The target is a CheW-like domain-containing protein from Azospirillum, possibly a single domain of it. Its site is built mostly of loops and is rich in charged residues.

Target sequence: MEAVEGERVAGYLILTDIEGRRHALRASTVLGISEADDFGDECLLQMPGGRLLRVKRSLDEILTWLC

Starting antibody Fv: VH: EVQLVQSGAEVKKPGSSVKVSCKASGGSFSDKIFSWVRQAPGQGLEWMGAIKHSRDVTNYAQKFQGRVTITADESTSTAYMELSSLRSEDTAVYYCARSETHALELDYWGQGTLVTVSS VL: NFMLTQPHSVSESPGKTVTISCTRSSGSIINSFVQWYQQRPGSAPTTVIYEDDKRPSGVPDRFSGSIDSSSNSASLTISGLKTEDEADYYCQSYDGSDQILVFGGGTKLTVL

Computed backbone of the complex, before any changes:
């Protein structure tokens, strides 16, 4: 059974990036969130080490999931 | 319940302009995205542009850049699309559509407004 | 900018299954969600699939969506075809670089 995007499994949030790759992350590792387009359909998550994840989710959706 | 009610059919001469209205009811207005999509007789759907009033964001398909203006009036919950320099190939049904979650999904559609451009 | 290409028409008998393709011309199909709309004659379109494979409330589960990254395409599959499924079907995606919506050319489904 594959974990669904937005679910928490063992304290990890599951997100899928724009390339279709899945990520399991701790909420505390998200250093910031920026909208990546003017309509707010995509976001960039700032991760440690200068890494950015681009996701097909709105800022409000991501914030709901990080809580 | 969300409803999008558009202004009535119009007959226009080449070279003139048309302005179609789309009055929205149900839910908040300014934080939603309103798209305009047209359909020429017997043809497919063609996205013209969209507006998100709360962010003062408007974007247009390249084909219509310079001829289309999309605006909104929060006080009347009405979106507008104005197309200038009309040609016979602009004859179409013009739809407004509202997106709830993503600009990608057009969740609610108006009834359509026929604009006929003829000499 | 990319284009979405659909077959002009498909037909199938009641009770059977049909699949309508939607092929993206450049960039990867997985980079943006794909929606599918049904348009019956004289009516505005309605959503039958959003976010690649999800159904809005009220859309029967015989409608399904899928993505095939190897062919760079999306598909709408309608099983157990009914005569009321006879309609035009459009795929649609978002071009995030230009921030525009892109529609496929549409597919006329005939149920014989």
């Amino acid at each position: 059974m594959e974990a669904v995007e937005g679910e928490r499994v063992a304290g990890y949030l599951i997100l899928t990036d724009i390339e279709g790759r899945r990520h399991a992350l701790r909420a505390s590792t998200v250093l910031g969130i920026s909208e990546a387009d003017d309509f707010g359909d995509e976001c960039l998550l700032q991760m440690p080490g200068g890494r950015l994840l681009r996701v097909k989710r709105s800022l409000d959706e991501i914030l709901t999931w990080l809580c | 319940e969300v409803q999008l009610v558009q202004s009535g059919a119009e007959v226009k001469k080449p070279g003139s302009s048309v302005k179609v209205s789309c009055k929205a009811s149900g839910g908040s207005f300014s934080d939603k995205i309103f798209s305009w999509v047209r359909q020429a007789p017997g043809q497919g759907l063609e996205w013209m542009g969209a507006i998100k009033h709360s962010r003062d964001v408007t974007n247009y398909a390249q084909k219509f850049q310079g001829r289309v203006t999309i605006t909104a009036d929060e006080s009347t919950s009405t979106a507008y699309m104005e197309l200038s320099s009309l040609r016979s190939e602009d004859t179409a049904v013009y739809y407004c559509a509202r997106s709830e979650t993503h600009a990608l999904e057009l969740d609610y559609w108006g009834q359509g407004t026929l604009v006929t451009v003829s000499s | 900018n990319f284009m979405l290409t659909q077959p002009h028409s498909v037909s199938e008998s009641p009770g059977k299954t049909v699949t309508i393709s939607c092929t993206r011309s450049s960039g990867s199909i997985i980079n943006s969600f794909v929606q599918w709309y049904q348009q019956r004659p004289g009516s505005a379109p309605t959503t039958v699939i959003y976010e690649d494979d999800k159904r809005p409330s009220g859309v029967p589960d015989r409608f399904s969506g899928s993505i095939d990254s190897s062919s760079n395409s999306a598909s709408l599959t309608i099983s157990g075809l009914k005569t009321e499924d006879e309609a035009d079907y459009y795929c649609q995606s978002y071009d995030g670089s230009d921030q525009i919506l892109v529609f496929g050319g549409g597919t006329k489904l005939t149920v014989l």

Numbering is sequential along each chain; H: and L: mark the binder's heavy and light chains, and unprefixed residues belong to the target. The site included Phe39, set among Asp37, Asp38 and Asp41, and a basic pair, Lys56 and Arg57. All structures and binding effects were computed rather than measured.

## Variant 1: H:Lys52

H:lysine 52 to valine replaced a CDR-H2 residue that lay against Phe39 and hydrogen-bonded to its backbone. What this did to predicted binding, relative to the starting design, was reduce it. No reliable pose emerged, but valine is probably too short to cover Phe39 as lysine did.

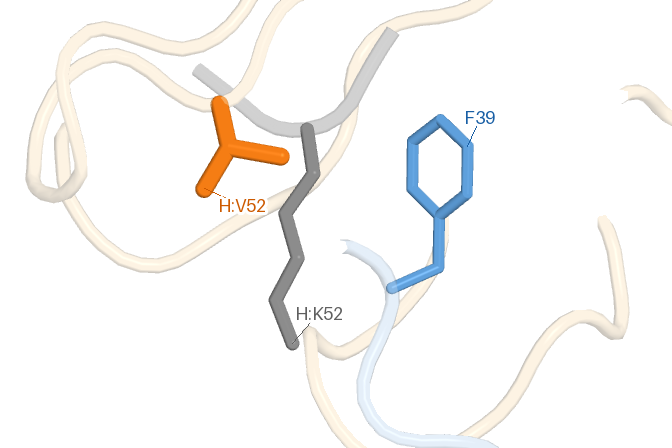
H:lysine 52 to valine, with the old side chain gray, the new one orange and target Phe39 blue. Here and below, any dashes link polar atoms that lie close in one sampled model; the discussion ignores those that don't recur across predictions.

## Variant 2: L:Gln99

L:glutamine 99 to lysine changed a CDR-L3 residue that contacted Asp37 and hydrogen-bonded to both the side chain and backbone of Asp38. The short version: likely far worse binding. The pose was uncertain. Although its charge suits aspartates, lysine presumably could not reproduce the bonds of an amide, which both donates and accepts.

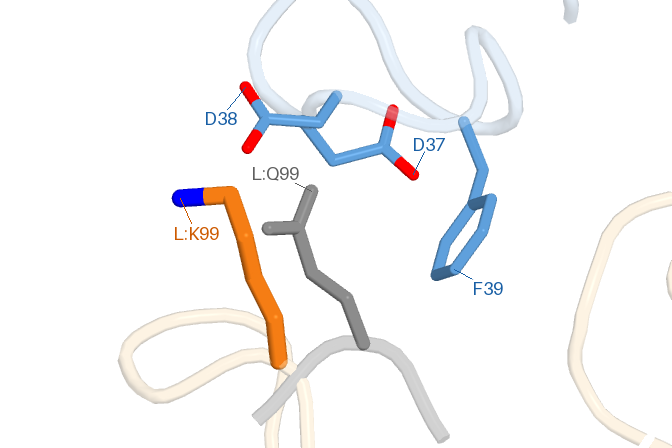
L:glutamine 99 to lysine, with Asp37, Asp38 and Phe39.

## Variant 3: L:Asn31

L:asparagine 31 to serine shortened a CDR-L1 side chain hydrogen-bonded to the Ile18 backbone. Predicted recognition of the target was about equal to that of the running best, which was kept. Serine only grazed Ile18, Glu42 and Lys56, suggesting that the lost bond had contributed little.

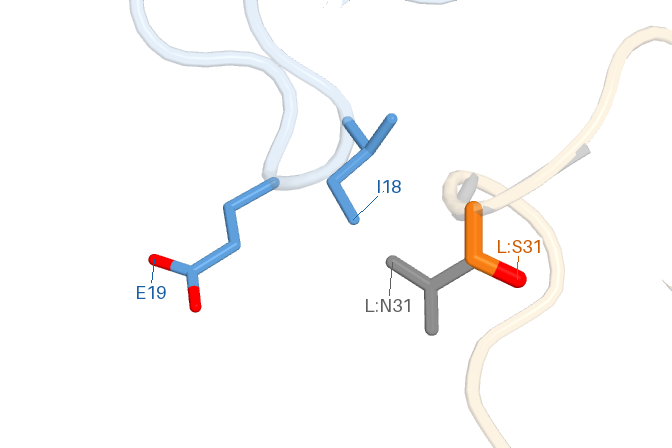
L:asparagine 31 to serine, with Ile18 and Glu19.

## Variant 4: L:Tyr94

L:tyrosine 94 to histidine altered a CDR-L3 residue that hydrogen-bonded to Asp37 and rested against Asp41. The effect on modelled binding was to reduce it sharply. The variant could not be placed with confidence; the smaller ring probably could not span both aspartates.

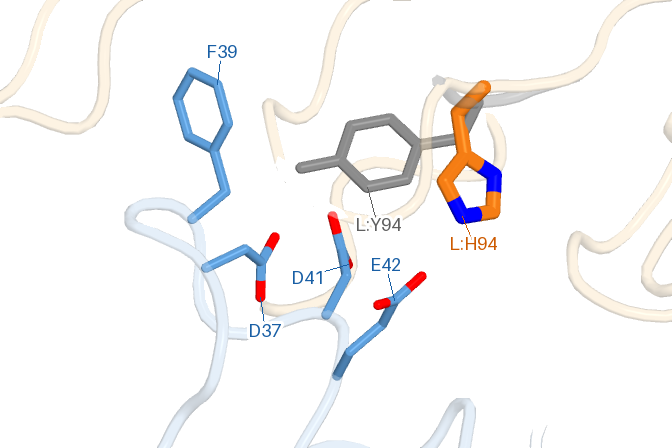
L:tyrosine 94 to histidine, overlaid on the earlier pose, with Asp37, Phe39, Asp41 and Glu42.

## Variant 5: H:His102

H:histidine 102 to leucine replaced a CDR-H3 residue in light contact with Asp41, Lys56, Arg57, Ser58 and Glu61. In short, binding was predicted to be worse. There was no dependable pose, though a purely hydrophobic side chain plausibly suited these polar surroundings poorly.

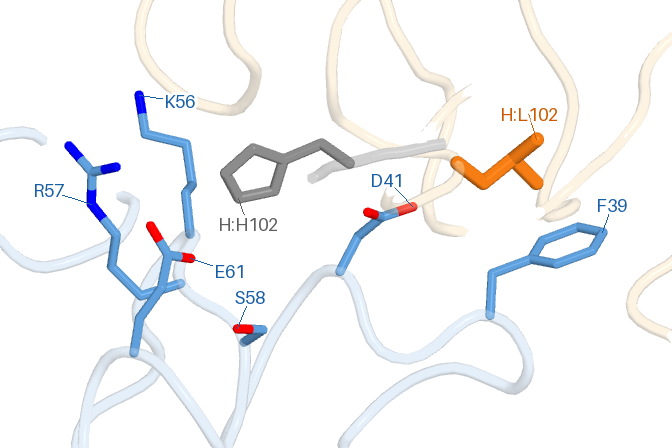
H:histidine 102 to leucine, overlaid on the earlier pose, with Asp41, Lys56, Arg57, Ser58 and Glu61.

## Variant 6: H:Leu104

H:leucine 104 to lysine put a charge at a CDR-H3 position that only brushed Asp41. Computed recognition roughly matched the running best, and leucine stayed. Lysine hydrogen-bonded to the backbones of Asp41 and Lys56, but the cost of stripping water from its charge may have cancelled the gain.

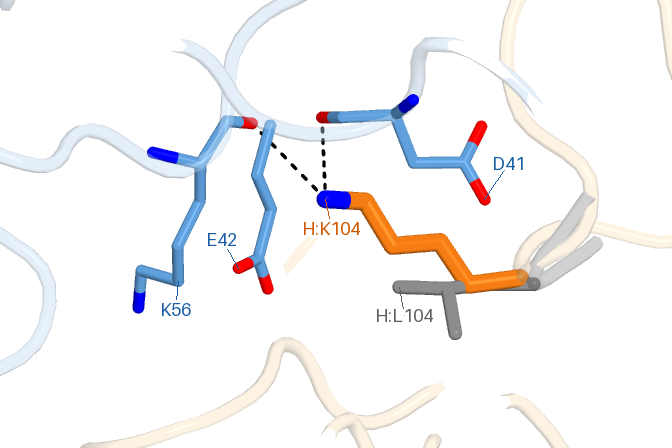
H:leucine 104 to lysine, with Asp41, Glu42 and Lys56.

## Variant 7: H:His102

H:histidine 102 to tyrosine enlarged the ring that skimmed Asp41, Glu61 and Lys56 through Ser58. What this did to predicted binding was weaken it greatly. No trustworthy pose resulted. Together with the leucine result, this suggested that the position needed histidine's combination of compactness and polarity.

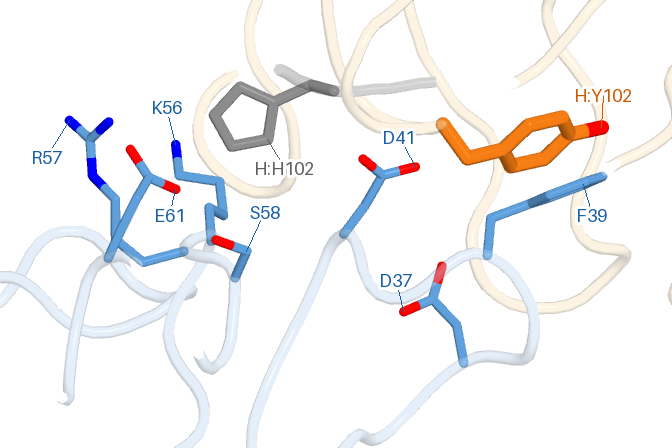
H:histidine 102 to tyrosine, overlaid on the earlier pose, with Asp41, Lys56, Arg57, Ser58 and Glu61.

## Variant 8: L:Gly96

L:glycine 96 to serine added a side chain where CDR-L3 scarcely reached Glu42. The short version: likely better binding, and a new running best. Serine sat against Glu42 and hydrogen-bonded to it. That contact may explain the gain, although replacing glycine could also have steadied the loop.

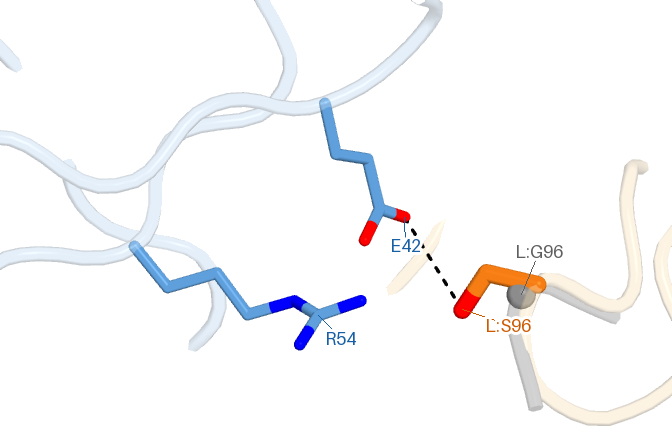
L:glycine 96 to serine, with Glu42 and Arg54.

## Variant 9: L:Gln99

L:glutamine 99 to tryptophan removed the amide that still bonded to Asp38 and now also touched Phe39. Predicted recognition was far poorer than in the running best. As with lysine, the pose was unresolved, and losing the hydrogen bonds to Asp38 was a likely cause, here perhaps compounded by bulk.

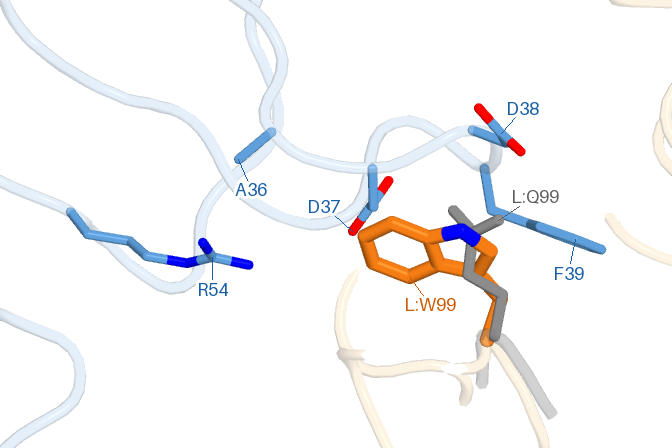
L:glutamine 99 to tryptophan, with Asp37, Asp38, Phe39 and Arg54.

## Variant 10: H:Ile33

H:isoleucine 33 to aspartate changed a CDR-H1 residue nestled against Phe39. Its effect on computed binding was a large reduction. The variant had no reliable placement. Aspartate presumably removed a hydrophobic contact while bringing negative charge toward an already acidic loop.

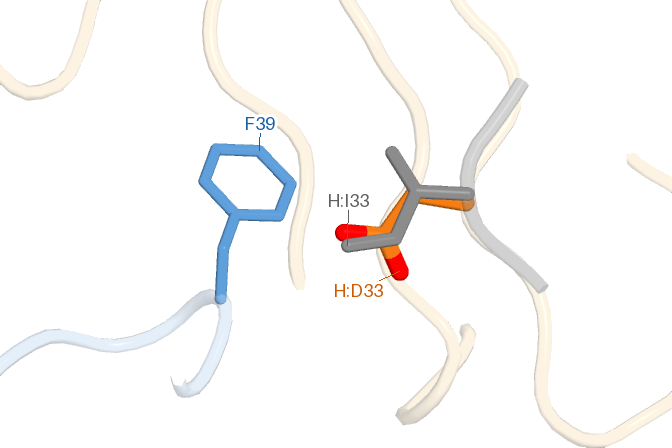
H:isoleucine 33 to aspartate, overlaid on the earlier pose, with Phe39.

## Variant 11: L:Ile30

L:isoleucine 30 to valine trimmed a CDR-L1 residue that leaned on Glu19 and bonded to Lys56 through its own backbone. In brief: likely no change in binding, so isoleucine remained. Valine kept both contacts, and the extra carbon appeared dispensable.

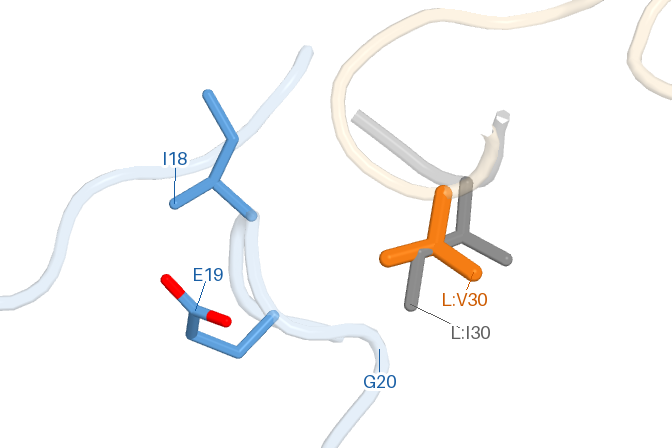
L:isoleucine 30 to valine, with Ile18, Glu19 and Gly20.

## Variant 12: H:Leu104

H:leucine 104 to asparagine replaced a side chain that, in the running best, lay against Phe39. Modelled recognition improved, and the substitution was carried forward with L:Ser96.

H:Asn104 gave up the Phe39 contact and hydrogen-bonded to Asp41 through its own backbone. Elsewhere, H:Thr101 gained packing against Glu61 and L:Asn31 against Ile18, while L:Tyr94 lost its packing against Asp37. Since lysine had added hydrogen bonds here without benefit, the gain may have come from the loops settling differently.

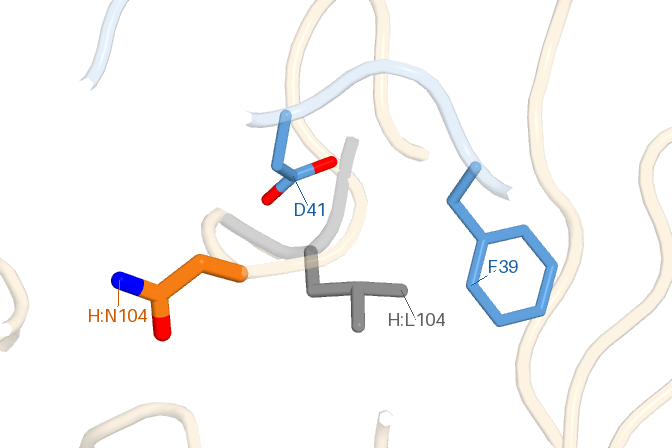
H:leucine 104 to asparagine, with Phe39 and Asp41.

## Variant 13: L:Glu51

L:glutamate 51 to aspartate shortened a CDR-L2 residue that formed a salt bridge with Arg57, close to the like-charged Glu61. What it did to expected binding was reduce it steeply. The bridge survived, but H:Thr101 and H:His102 no longer packed against Glu61, nor L:Asn31 against Ile18. Holding Arg57 with a shorter side chain may have pulled the wider interface out of alignment.

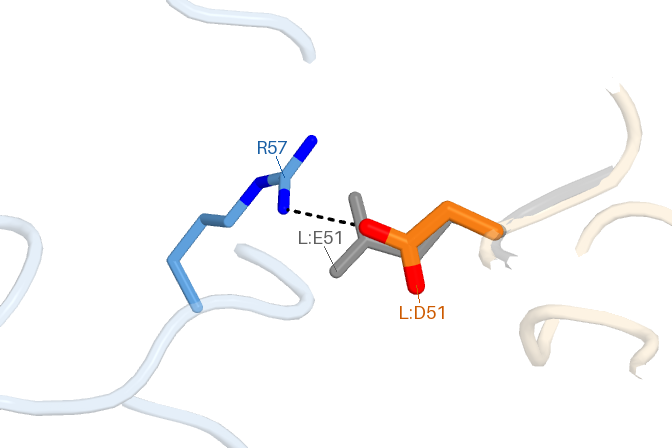
L:glutamate 51 to aspartate, with Arg57.

## Variant 14: H:Ile33

H:isoleucine 33 to tyrosine placed an aromatic ring where isoleucine met Phe39. The short version: likely much worse binding. Tyrosine contacted Phe39 and hydrogen-bonded to its backbone, and H:His102 gained a bond to Asp41. However, H:Lys52 lost its packing against Phe39, and L:Ser96 its bond to Glu42. With the aspartate result, this pointed to a space suited to a modest hydrophobic side chain.

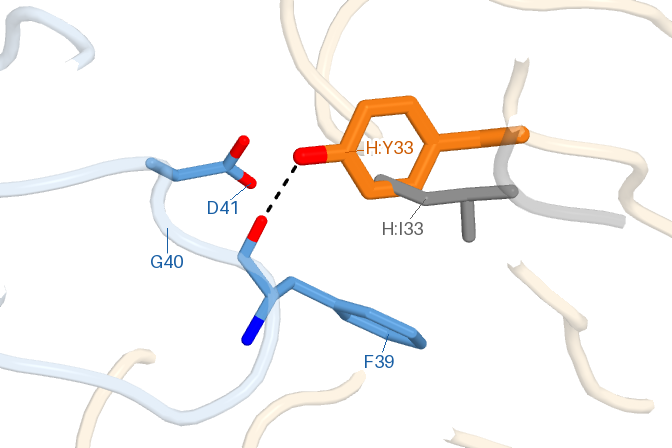
H:isoleucine 33 to tyrosine, with Phe39, Gly40 and Asp41.

## Variant 15: H:Lys52

H:lysine 52 to tyrosine exchanged the residue that flanked Phe39 and bonded to its backbone. Predicted recognition was poorer than in the running best. Tyrosine retained the packing without the hydrogen bond. Apparently neither it nor valine could stand in for lysine's flexible reach and charged tip.

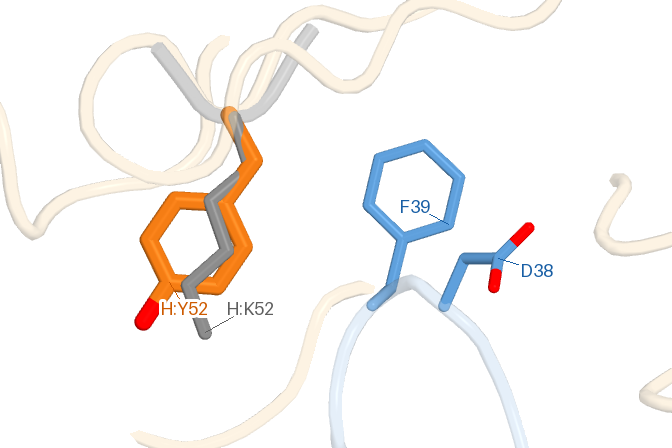
H:lysine 52 to tyrosine, with Asp38 and Phe39.

## Variant 16: H:Ala103

H:alanine 103 to leucine enlarged a CDR-H3 residue that touched Phe39 and bonded to Asp41 through its own backbone. The effect on predicted binding was to improve it, making this the running best. Leucine kept both contacts, although L:Asn31 lost its packing against Ile18 and L:Ser96 its bond to Glu42. Fuller coverage of Phe39 is a plausible reason, but the contacts alone did not explain the gain.

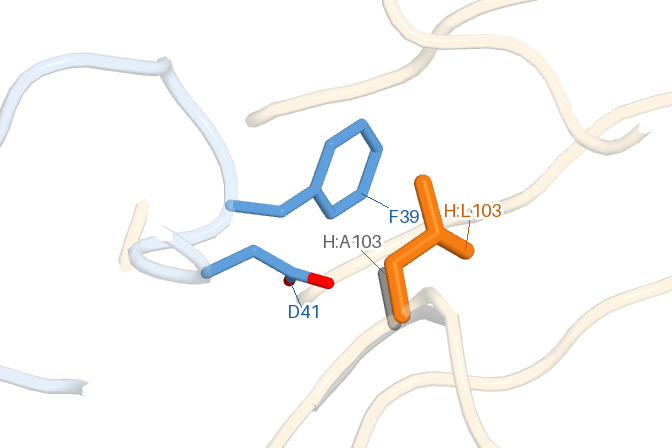
H:alanine 103 to leucine, with Phe39 and Asp41.

## The resulting design

The best design overall combined L:glycine 96 to serine, H:leucine 104 to asparagine and H:alanine 103 to leucine. It was predicted to bind far better than the start, with a confidently modelled interface.

Final sequence: VH: EVQLVQSGAEVKKPGSSVKVSCKASGGSFSDKIFSWVRQAPGQGLEWMGAIKHSRDVTNYAQKFQGRVTITADESTSTAYMELSSLRSEDTAVYYCARSETHLNELDYWGQGTLVTVSS VL: NFMLTQPHSVSESPGKTVTISCTRSSGSIINSFVQWYQQRPGSAPTTVIYEDDKRPSGVPDRFSGSIDSSSNSASLTISGLKTEDEADYYCQSYDSSDQILVFGGGTKLTVL

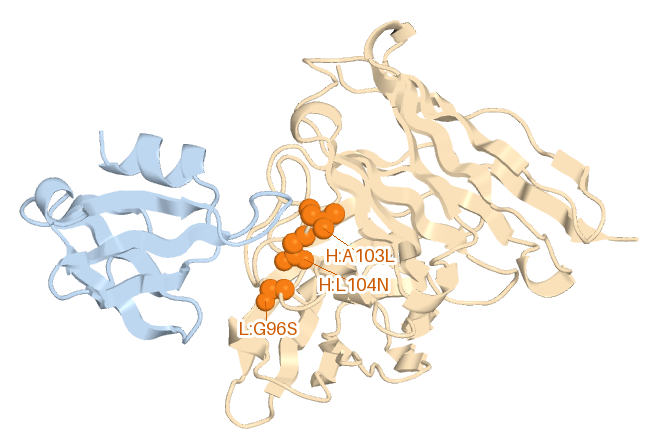
The whole final complex, with the target pale blue, the binder pale orange and the substituted side chains as orange spheres.

The predictions favored surrounding Phe39 with aliphatic surface from H:Ile33, H:Ala50, H:Val57, H:Leu103 and the long H:Lys52, alongside H:Asn59. Extra bulk helped at H:103, whereas H:33 accepted neither an acid nor a large ring.

Along the acidic loop, they favored polar groups of particular shapes: L:Tyr94 for Asp37, L:Gln99 for Asp38, H:Asn104 beside Asp41, and H:His102, which ended up hydrogen-bonded to Glu61 and the Asp41 backbone. Serine was preferred to glycine at L:96, though its bond to Glu42 did not persist. Arg57 called for the full length of L:Glu51, while the H:Arg55 salt bridge to Glu35 went untested.

Conservative trimming was tolerated at L:30 and L:31. The predictions argued against shortening L:Glu51, trading the lysine, tyrosine, glutamine and histidine contacts for differently shaped side chains, or taking an added hydrogen bond as sufficient evidence of a better design.